Antibody Fv designs against mitochondrial ribosomal protein mL53

The target was the large ribosomal subunit protein mL53 from Dictyosteliales, possibly a single domain of it. The site lay along one helix and the loop leading into it, and extended to the nearby N-terminus. All structures and binding effects here were computed, and none was tested experimentally.

Target sequence: MSVNILATLQSLTFRFCTLGTNTKSLRSVIPLATNKRVVDNAPQCQVKYEFLQDPKEEPIIIVKYSDGQEQSIKTKNLHLDGIVDIIQSTKQAIRVEEIKKMHSPETTLQEILQPVTKKKDTGAKANKK

Starting Fv: VH: DVQLKQSGPGLVQPSQSLSITCTVSGFSLSGYSVHWVRQSPGKGLEWLGVINPLDIKLYNAAFISRLTISKDNSKSQVFFKMNSLQANDTGIYYCGRGVLGFSIEYWGQGTSVTVSS VL: DIQMTQTTSSLSASLGDRVTISCRASQDIDDELNWYQQKPDGTVKLLIYYTSYLASGVPSRFSGSGSGTDYSLTISNLEQEDIATYFCQQIYMLPFTFGGGTKLEIK

The two are predicted to dock like this:
Amino acid sequence: MSVNILATLQSLTFRFCTLGTNTKSLRSVIPLATNKRVVDNAPQCQVKYEFLQDPKEEPIIIVKYSDGQEQSIKTKNLHLDGIVDIIQSTKQAIRVEEIKKMHSPETTLQEILQPVTKKKDTGAKANKK
Amino acid sequence: DVQLKQSGPGLVQPSQSLSITCTVSGFSLSGYSVHWVRQSPGKGLEWLGVINPLDIKLYNAAFISRLTISKDNSKSQVFFKMNSLQANDTGIYYCGRGVLGFSIEYWGQGTSVTVSS
Amino acid sequence: DIQMTQTTSSLSASLGDRVTISCRASQDIDDELNWYQQKPDGTVKLLIYYTSYLASGVPSRFSGSGSGTDYSLTISNLEQEDIATYFCQQIYMLPFTFGGGTKLEIK
């Protein structure tokens, strides 16, 4: 079972109590995120673990996307397929917004008016592909 | 058993709206996404959109101006509404439950839609 | 949009044959490719996801392979129930486009 779940992410954090009884859905994502091929295809994505001491705390997956957006996904009432769809759907939404900015008159004006301050030709042009 | 049952009108006049209800059983809409796909004689299969457990919606850009997908988790229903139908919108419209990575494992029976002029 | 091309629109083969159906993407889709079977009655079934993984309940005579832009579905030991149209779909980038389909007939 495989999917490129780490592709384009800055980080993926699993926050849960190892003794919690509500962690099954979160734990089902871990093999996808530690698969050698998936990890090798996303070497810049950090996979992190935050172990909680209180078993009553909700298990959360924290995703940091390519544009810096951060999402906290409460996994208690989700299934693996739903969690994956949320993450992959958010990647697609970010891609759509990046494409719109590249073709927007306001984006074009911003490119002309912004100083070359180290920032950012890389993001806009890379996303065109 | 996972099932998706579709309802809605089969004959639509030009410029009118199409509404299809997909009623699901055997799973919760709070845990799974539902996709919409159509099949037409001229264009084959076309992916139209998806609604996920957090109500995030993605649409095919060609349809986004006239397509709305929504759901009611308590009724186990997903709603498809497409406005301004034309003859080339004739085809079979399917809902389906998403499985890992945007794959559609369980499909509804399809709703045959004819746009007559 | 990524175009998915199935150059063979119709294919005829005998029972027991090995059949290969091809699908080409207009750009690299990083193995994010599905195969679907549509029976003559319109029923659609997922066969293969992520290039090579069999969906639940799919017979082992079906297999998928490929990478980059070139993908294929192979049916070994063709059976009567395999009369259908086969579609590839990329799920790499919106919109998740399908190939035009390959109709398989048994002579």
């Amino acid at each position: 079972m495989s999917v490129n779940i780490l592709a384009t992410l800055q980080s993926l954090t699993f926050r849960f109590c190892t003794l919690g009884t509500n962690t099954k859905s979160l734990r089902s994502v871990i093999p996808l995120a530690t698969n050698k091929r998936v990890v090798d295809n996303a070497p810049q994505c950090q996979v992190k673990y935050e172990f909680l001491q209180d078993p009553k705390e909700e298990p959360i997956i924290i995703v940091k996307y390519s544009d810096g957006q951060e999402q906290s996904i409460k996994t208690k009432n989700l299934h693996l397929d739903g969690i994956v769809d949320i993450i992959q759907s958010t990647k697609q939404a970010i891609r759509v917004e990046e494409i719109k900015k590249m073709h927007s008159p306001e984006t074009t004006l911003q490119e002309i008016l912004q100083p070359v301050t180290k920032k950012k030709d890389t993001g806009a042009k890379a996303n065109k592909k | 058993d996972v099932q998706l049952k579709q309802s809605g009108p089969g004959l639509v006049q030009p410029s009118q709206s199409l509404s299809i209800t997909c009623t699901v059983s055997g799973f919760s809409l709070s845990g799974y996404s539902v996709h919409w796909v159509r099949q037409s004689p001229g264009k084959g299969l076309e992916w139209l959109g998806v609604i996920n457990p957090l109500d995030i919606k993605l649409y095919n850009a060609a349809f986004i101006s006239r397509l709305t997908i929504s759901k009611d988790n308590s009724k186990s229903q997903v709603f498809f509404k497409m406005n301004s139908l034309q003859a080339n919108d004739t085809g079979i419209y399917y809902c389906g439950r998403g499985v890992l990575g945007f794959s559609i494992e369980y499909w509804g029976q399809g709703t045959s839609v004819t746009v007559s002029s | 949009d990524i175009q998915m091309t199935q150059t063979t629109s119709s294919l005829s083969a005998s029972l027991g044959d090995r059949v290969t159906i091809s699908c080409r993407a207009s750009q690299d889709i990083d193995d994010e490719l599905n195969w679907y079977q549509q029976k003559p009655d319109g029923t659609v079934k997922l066969l293969i996801y992520y290039t090579s993984y069999l969906a639940s309940g799919v017979p082992s005579r079906f297999s998928g392979s490929g990478s980059g832009t070139d993908y294929s579905l192979t049916i070994s030991n063709l059976e009567q129930e395999d009369i259908a149209t086969y579609f590839c779909q990329q799920i790499y980038m919106l919109p998740f486009t399908f190939g035009g389909g390959t109709k398989l007939e048994i002579k």

Numbering runs sequentially along each chain, and residues without a VH or VL label belong to the target. In the starting model, VH covered Leu78 and His79 in the loop and the helix from Leu80 to Gln92. VL met the N-terminal residues, Arg37, Gln92 and Arg95. Each mutant was made from and compared with the parent sequence, meaning the best design up to that point.

VL M93S with VL L94Y was computed to be strongly negative for binding. In the parent, VL Met93 had packed on Arg95 and VL Leu94 on Gln92. The mutant could not be placed reliably on the target, so neither replacement could be blamed individually, and both were dropped.

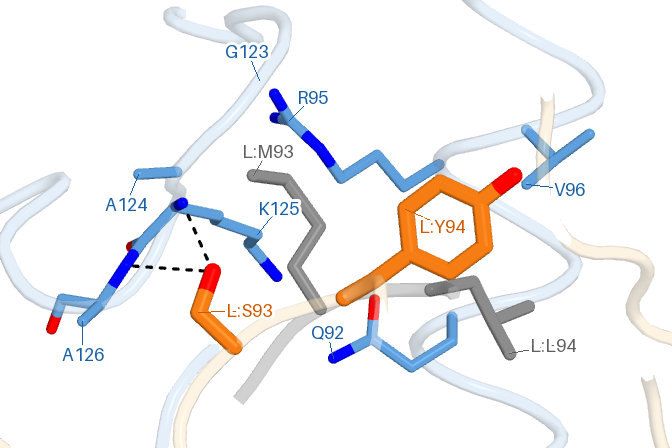
VL M93S and L94Y near Gln92, Arg95 and Val96, with old side chains gray, new ones orange and target residues blue. These views use one predicted model apiece and draw its polar contacts as dashes; the text goes by what most predictions agree on, which may be fewer bonds.

VH N52F was a large regression in predicted binding. VH Asn52 had only grazed Asp85, Ile86 and Ser89, and the mutant yielded no trustworthy complex. A phenyl ring may have been too bulky so close to the helix.

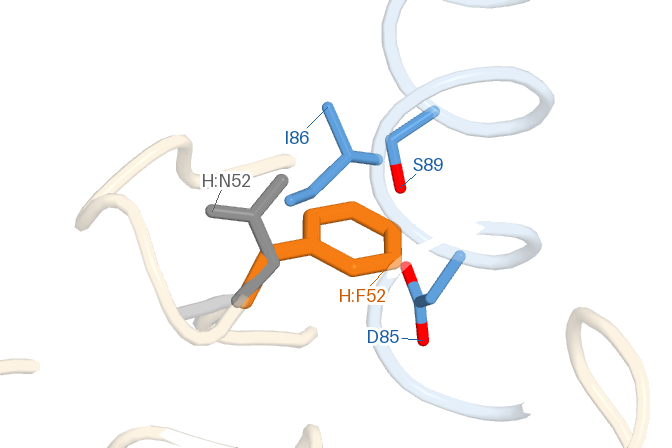
VH N52F laid onto the parent's pose, beside Asp85, Ile86 and Ser89.

Predicted binding by the VH G98Y mutant trailed that of the parent sequence. VH Gly98 had brushed Asp81, and the much larger tyrosine did little more, skimming Asp81 and Asp85. Despite some new packing elsewhere, VL Asp30 lost its hydrogen bonding to Asn4 and VH Leu58 left Gln92. The ring seemed to disturb the fit without contributing much itself.

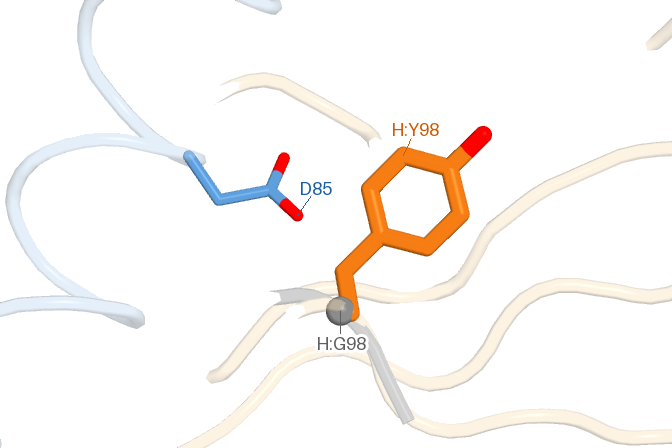
VH G98Y near Asp85.

The VH G31Q replacement seemed to help modeled binding. Glycine had lain near the target loop with hardly any contact. Glutamine hydrogen-bonded to the backbone of Asn77 and His79 and packed on Leu78 and His79, while its own backbone bonded to that of Gly82. A long side chain ending in an amide suits a loop with exposed backbone groups, and this apparently outweighed some packing lost by VH Tyr32 and VH Ser33. The mutant became the parent sequence.

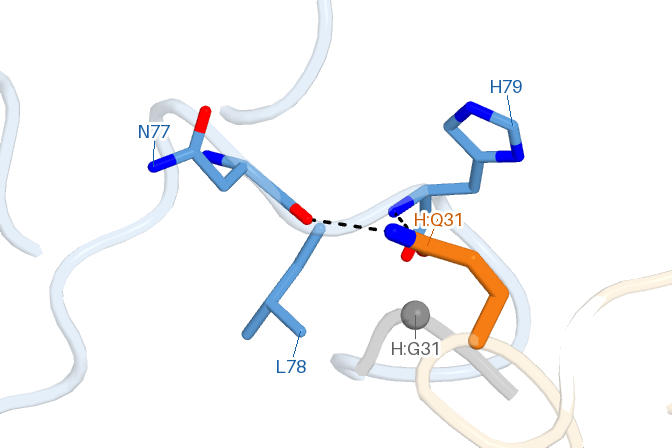
VH G31Q beside Asn77, Leu78 and His79.

VH Q31T was computed to be strongly negative for binding. Threonine kept the packing on Leu78 but none of the glutamine's hydrogen bonds, and the Fv shifted on the target. Although polar, it was probably too short to reach the loop backbone. VH Gln31 stayed.

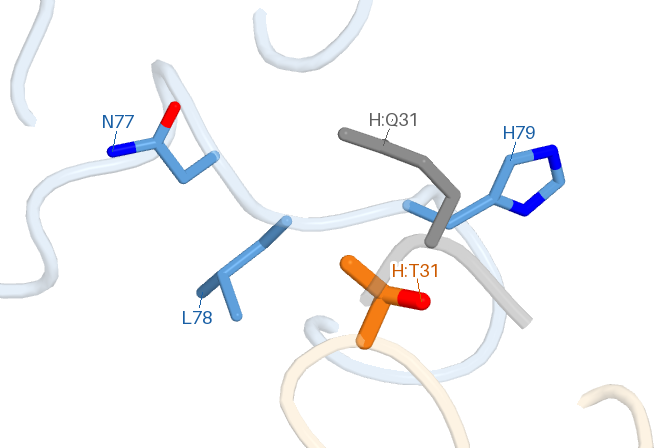
VH Q31T beside Asn77, Leu78 and His79.

The combination of VH V99M, VH F102Y and VL Y53F was a large predicted regression. Methionine at VH 99, like valine, scarcely reached Asp81. VH Tyr102 hydrogen-bonded to the backbone of Gln88 and Ser89 but lost the phenylalanine's packing on Ser89, and VL Phe53 kept Met1 while losing Ser2. A hydroxyl pressed against helical backbone that is already hydrogen-bonded may gain little, although the three effects could not be separated.

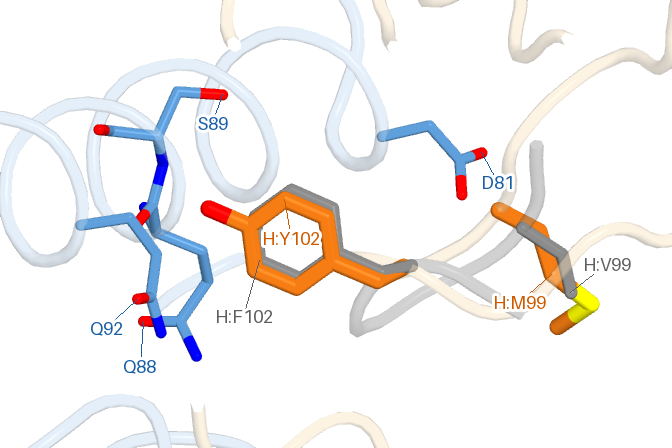
VH F102Y and V99M with Asp81, Gln88, Ser89 and Gln92.

Predicted binding by the mutant carrying VH V99K and VL D30H surpassed that of the parent sequence. Lysine remained at the fringe of Asp81, as valine had. VL His30 kept the backbone hydrogen bond to Asn4 but lost the aspartate's side-chain bond, and the backbone of VH Gly101 gained a bond to Asp85. The direct contacts explained little, though a more positive Fv might suit the acidic Asp81 and Asp85. Both replacements were carried forward.

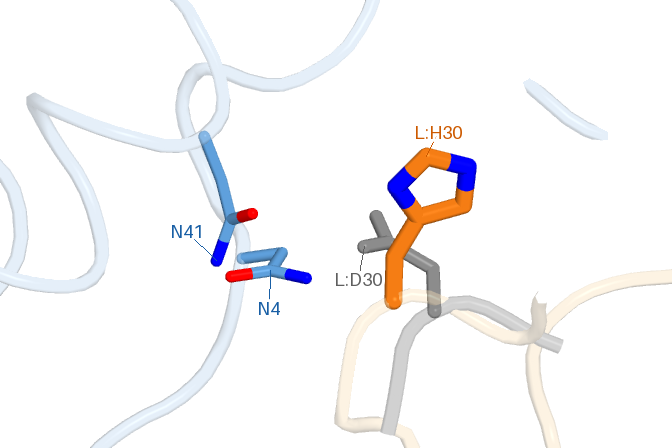
VL D30H near Asn4 and Asn41.

Together, VH I56L, VL D31Y and VL Y92L seemed to help modeled binding. Isoleucine at VH 56 had only skimmed Ser89 and Thr90, whereas leucine packed on Ser89 and Ala93. VL Tyr31 gave up the aspartate's salt bridge with Arg37, and VL Leu92 preserved the backbone hydrogen bond to Gln92. VH Asn52 and VH Leu100 also gained packing. A closer fit along the helix was a plausible cause, and all three replacements entered the parent sequence.

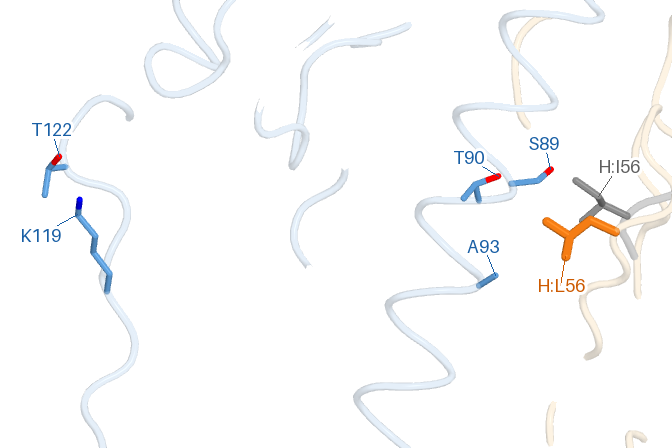
VH I56L beside Ser89, Thr90 and Ala93.

The reversion VL H30D was computed to be flat for binding and was not kept. Histidine had no persistent contact in this parent, while aspartate formed a salt bridge with Arg37. Around His79, VH Tyr32 gained contacts and VH Gln31 lost a hydrogen bond. The result hinted that VH Lys99 had mattered more in the earlier pair, although the background had since changed.

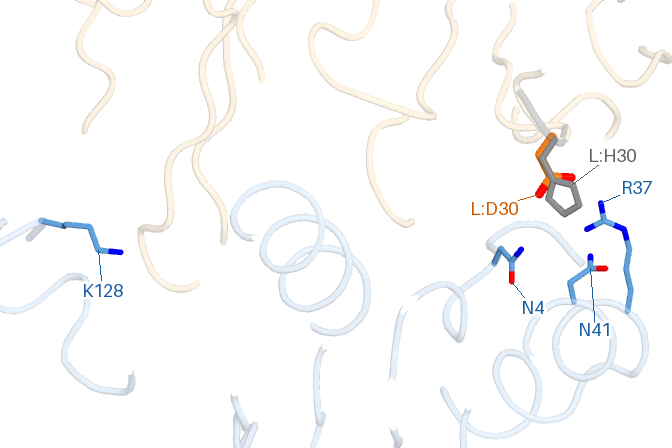
VL H30D with Asn4, Arg37 and Asn41.

VH L100W was a regression in predicted binding. Leucine had packed on Leu80, Asp81 and Val84, with its backbone hydrogen-bonded to Asp81. Tryptophan reached Val3 and Leu32, retained Leu80 and bonded to Asp81 through its side chain, but lost Val84 and the backbone bond. This largely hydrophobic patch seemed to fit leucine better than a broad, rigid indole.

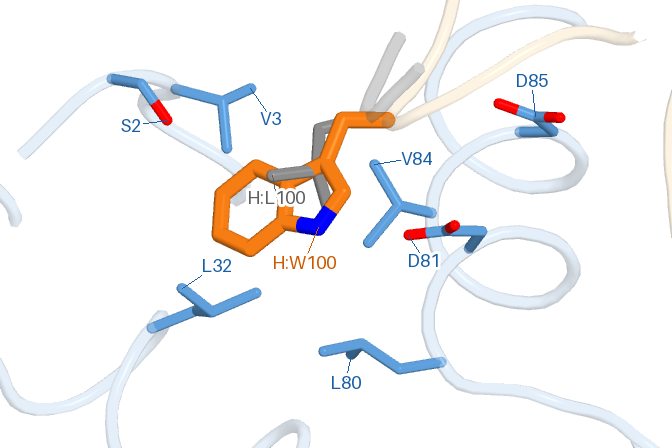
VH L100W among Val3, Leu32, Leu80, Asp81 and Val84.

With VH L56R, VL Y31L and VL Y49F, predicted binding trailed far behind that of the parent sequence. VH Arg56 kept Ser89 but lost Ala93, a small nonpolar partner poorly matched to a charged group. VL Leu31 lost the tyrosine's faint contact with Arg37, and the framework residue VL Phe49 no longer packed on Ser2. The Fv also moved, and no single replacement could be held responsible.

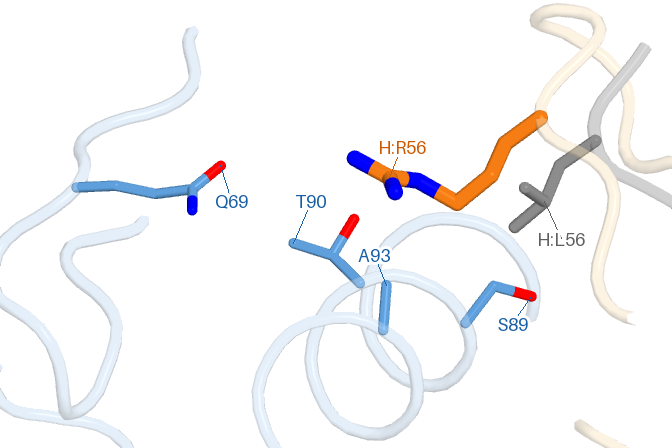
VH L56R beside Ser89, Thr90 and Ala93.

The pairing of VH S33G and VL Y31D seemed to hurt modeled binding. VH Ser33 had hydrogen-bonded to Asp85 through both backbone and hydroxyl, whereas glycine hardly reached it. VL Asp31 restored the salt bridge with Arg37, but the Fv shifted and VH Gln31 lost its hold on His79. The salt bridge apparently could not make up for the losses on the VH side.

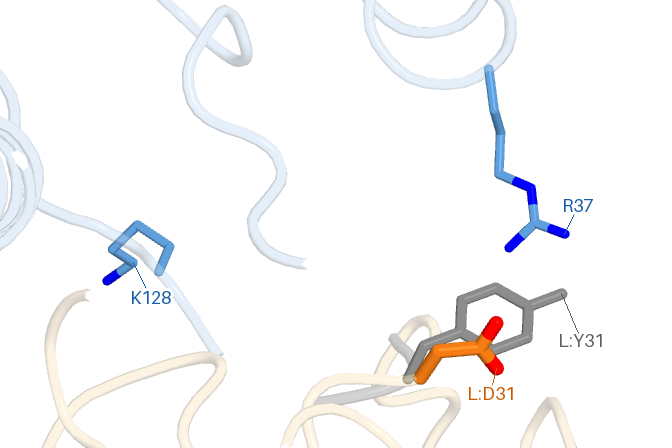
VL Y31D with Arg37 and Lys128.

VH Y32M with VL Y53L was computed to be flat for binding, and the parent sequence stood. Methionine kept the tyrosine's packing on Asp81 and added His79. VL Leu53 still packed on Met1 but lost Ser2 and the hydrogen bond to the Met1 backbone. New VL bonds to Asn4 may have offset these losses and others at VH Gln31 and VH Ser33.

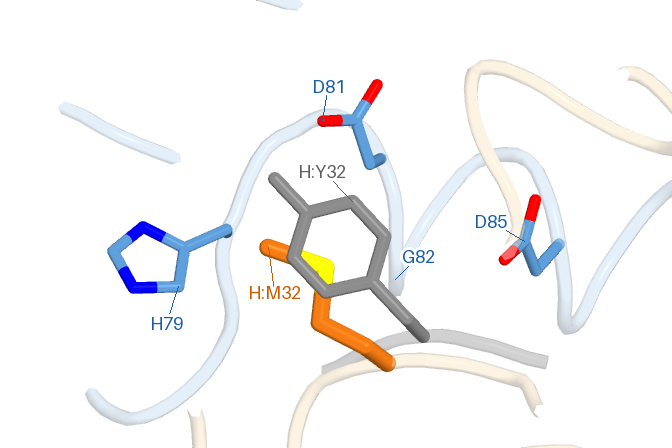
VH Y32M with His79, Asp81, Gly82 and Asp85.

The set of VH Y32F, VL H30Y and VL F96L brought essentially no change in predicted binding and was not adopted. VH Phe32 packed on His79 as well as Asp81, suggesting that the tyrosine hydroxyl was dispensable. VL Tyr30, like histidine, found no lasting partner. VL Leu96 lost the phenylalanine's packing on Gln92, as did the unchanged VH Leu58, with no evident net cost.

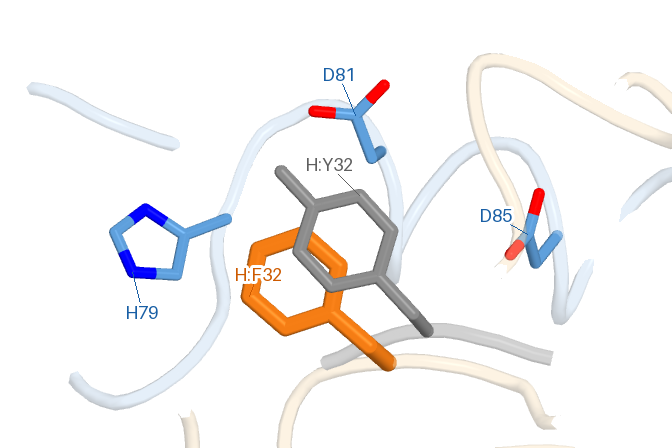
VH Y32F with His79, Asp81 and Asp85.

Predicted binding by the VH S33K mutant fell far below that of the parent sequence. Serine had been hydrogen-bonded to Asp85, and with lysine no dependable binding arrangement emerged. Opposite charges might have attracted, but a gap that suited serine probably left no room for so long a side chain.

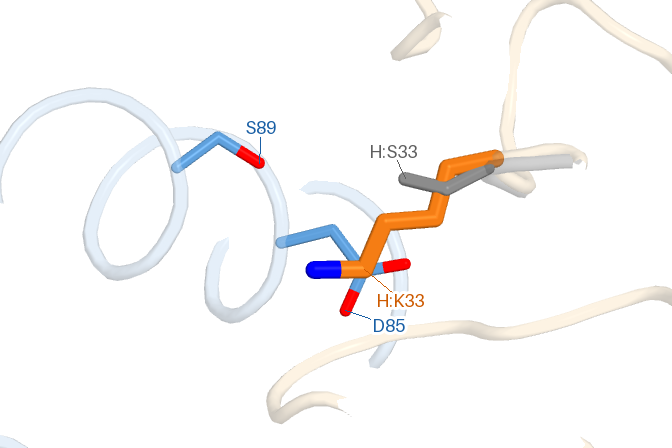
VH S33K laid onto the parent's pose, beside Asp85 and Ser89.

Combining VH Y32H, VH L56I and VH L100A seemed to hurt modeled binding badly. VH His32 still packed on Asp81, but VH Ile56 again only skimmed the helix. VH Ala100 touched Met1, Asp81 and Val84 while losing Leu80 and the backbone bond to Asp81. The Fv shifted, and new VL bonds to Asn4 did not rescue it. Poorer hydrophobic packing at VH 56 and VH 100 was a likely cause, though neither was isolated.

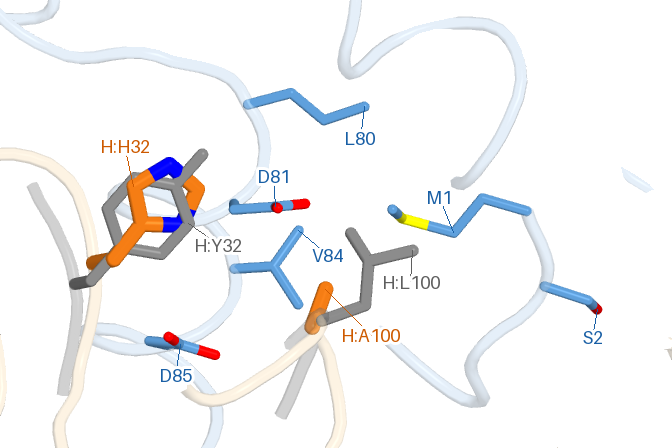
VH L100A and Y32H with Met1, Leu80, Asp81 and Val84.

VH L58V with VL L92I was computed to be flat for binding and was not kept. The shorter valine retained Ser89 and Ala93 but lost Gln92, and VL Ile92 lost the backbone hydrogen bond to Gln92. New hydrogen bonds from VH Gln31 to His79 and from VH Asn52 to Ser89 may have compensated.

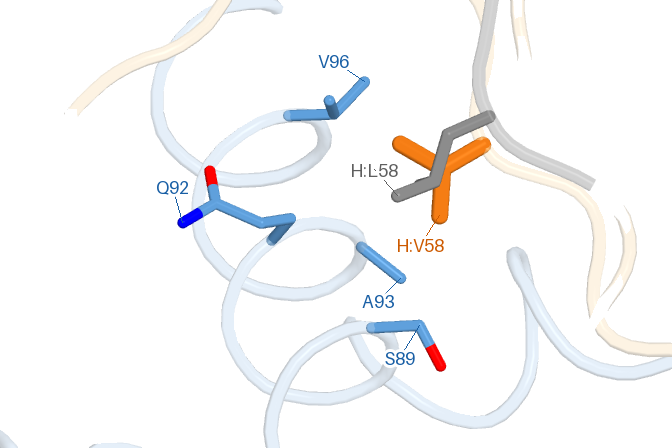
VH L58V with Ser89, Gln92, Ala93 and Val96.

The best design overall carried VH G31Q, I56L and V99K with VL D30H, D31Y and Y92L. Its interface was modeled with confidence, and its predicted binding was far better than that of the starting Fv.

Final Fv: VH: DVQLKQSGPGLVQPSQSLSITCTVSGFSLSQYSVHWVRQSPGKGLEWLGVINPLDLKLYNAAFISRLTISKDNSKSQVFFKMNSLQANDTGIYYCGRGKLGFSIEYWGQGTSVTVSS VL: DIQMTQTTSSLSASLGDRVTISCRASQDIHYELNWYQQKPDGTVKLLIYYTSYLASGVPSRFSGSGSGTDYSLTISNLEQEDIATYFCQQILMLPFTFGGGTKLEIK

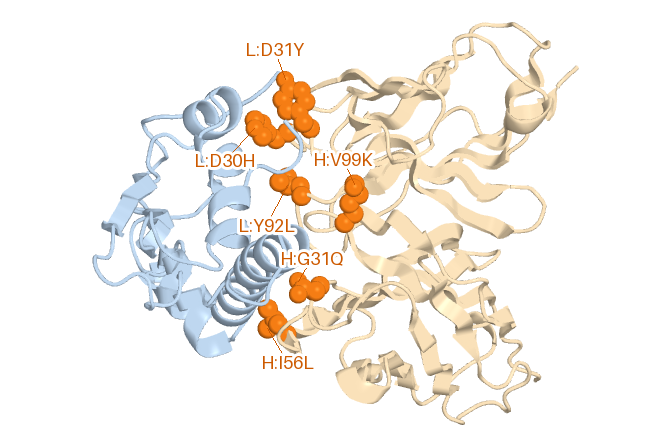
The final complex, with the target pale blue, the Fv pale orange and side chains that differ from the start shown as orange spheres.

The predictions favored a binder fitted closely to the helix and anchored on the loop before it. The clearest preference was at VH 31, where glutamine reached the backbone around Asn77 and His79 and outperformed glycine and threonine. Near Asp85 and Ser89, they favored compact polar residues, VH Ser33 and VH Asn52. Leucine suited VH 100, against Leu80 and Val84, and probably VH 56, against Ser89 and Ala93. VH Phe102 and VL Met93 and Leu94 covered the stretch from Gln88 to Arg95, while VL Tyr49, Tyr50 and Tyr53 covered the N-terminus, though these were never varied alone. Lysine at VH 99 may have helped through its charge.

The models tolerated some variation at VH 32 and 58 and at VL 30, 53, 92 and 96, mostly in combinations. They disfavored bulky side chains at VH 33, 52 and 98 and tryptophan at VH 100. Added salt bridges to Arg37 or hydrogen bonds to Asn4 did not come with better predicted binding, and the fit of VH along the loop and helix appeared to matter more.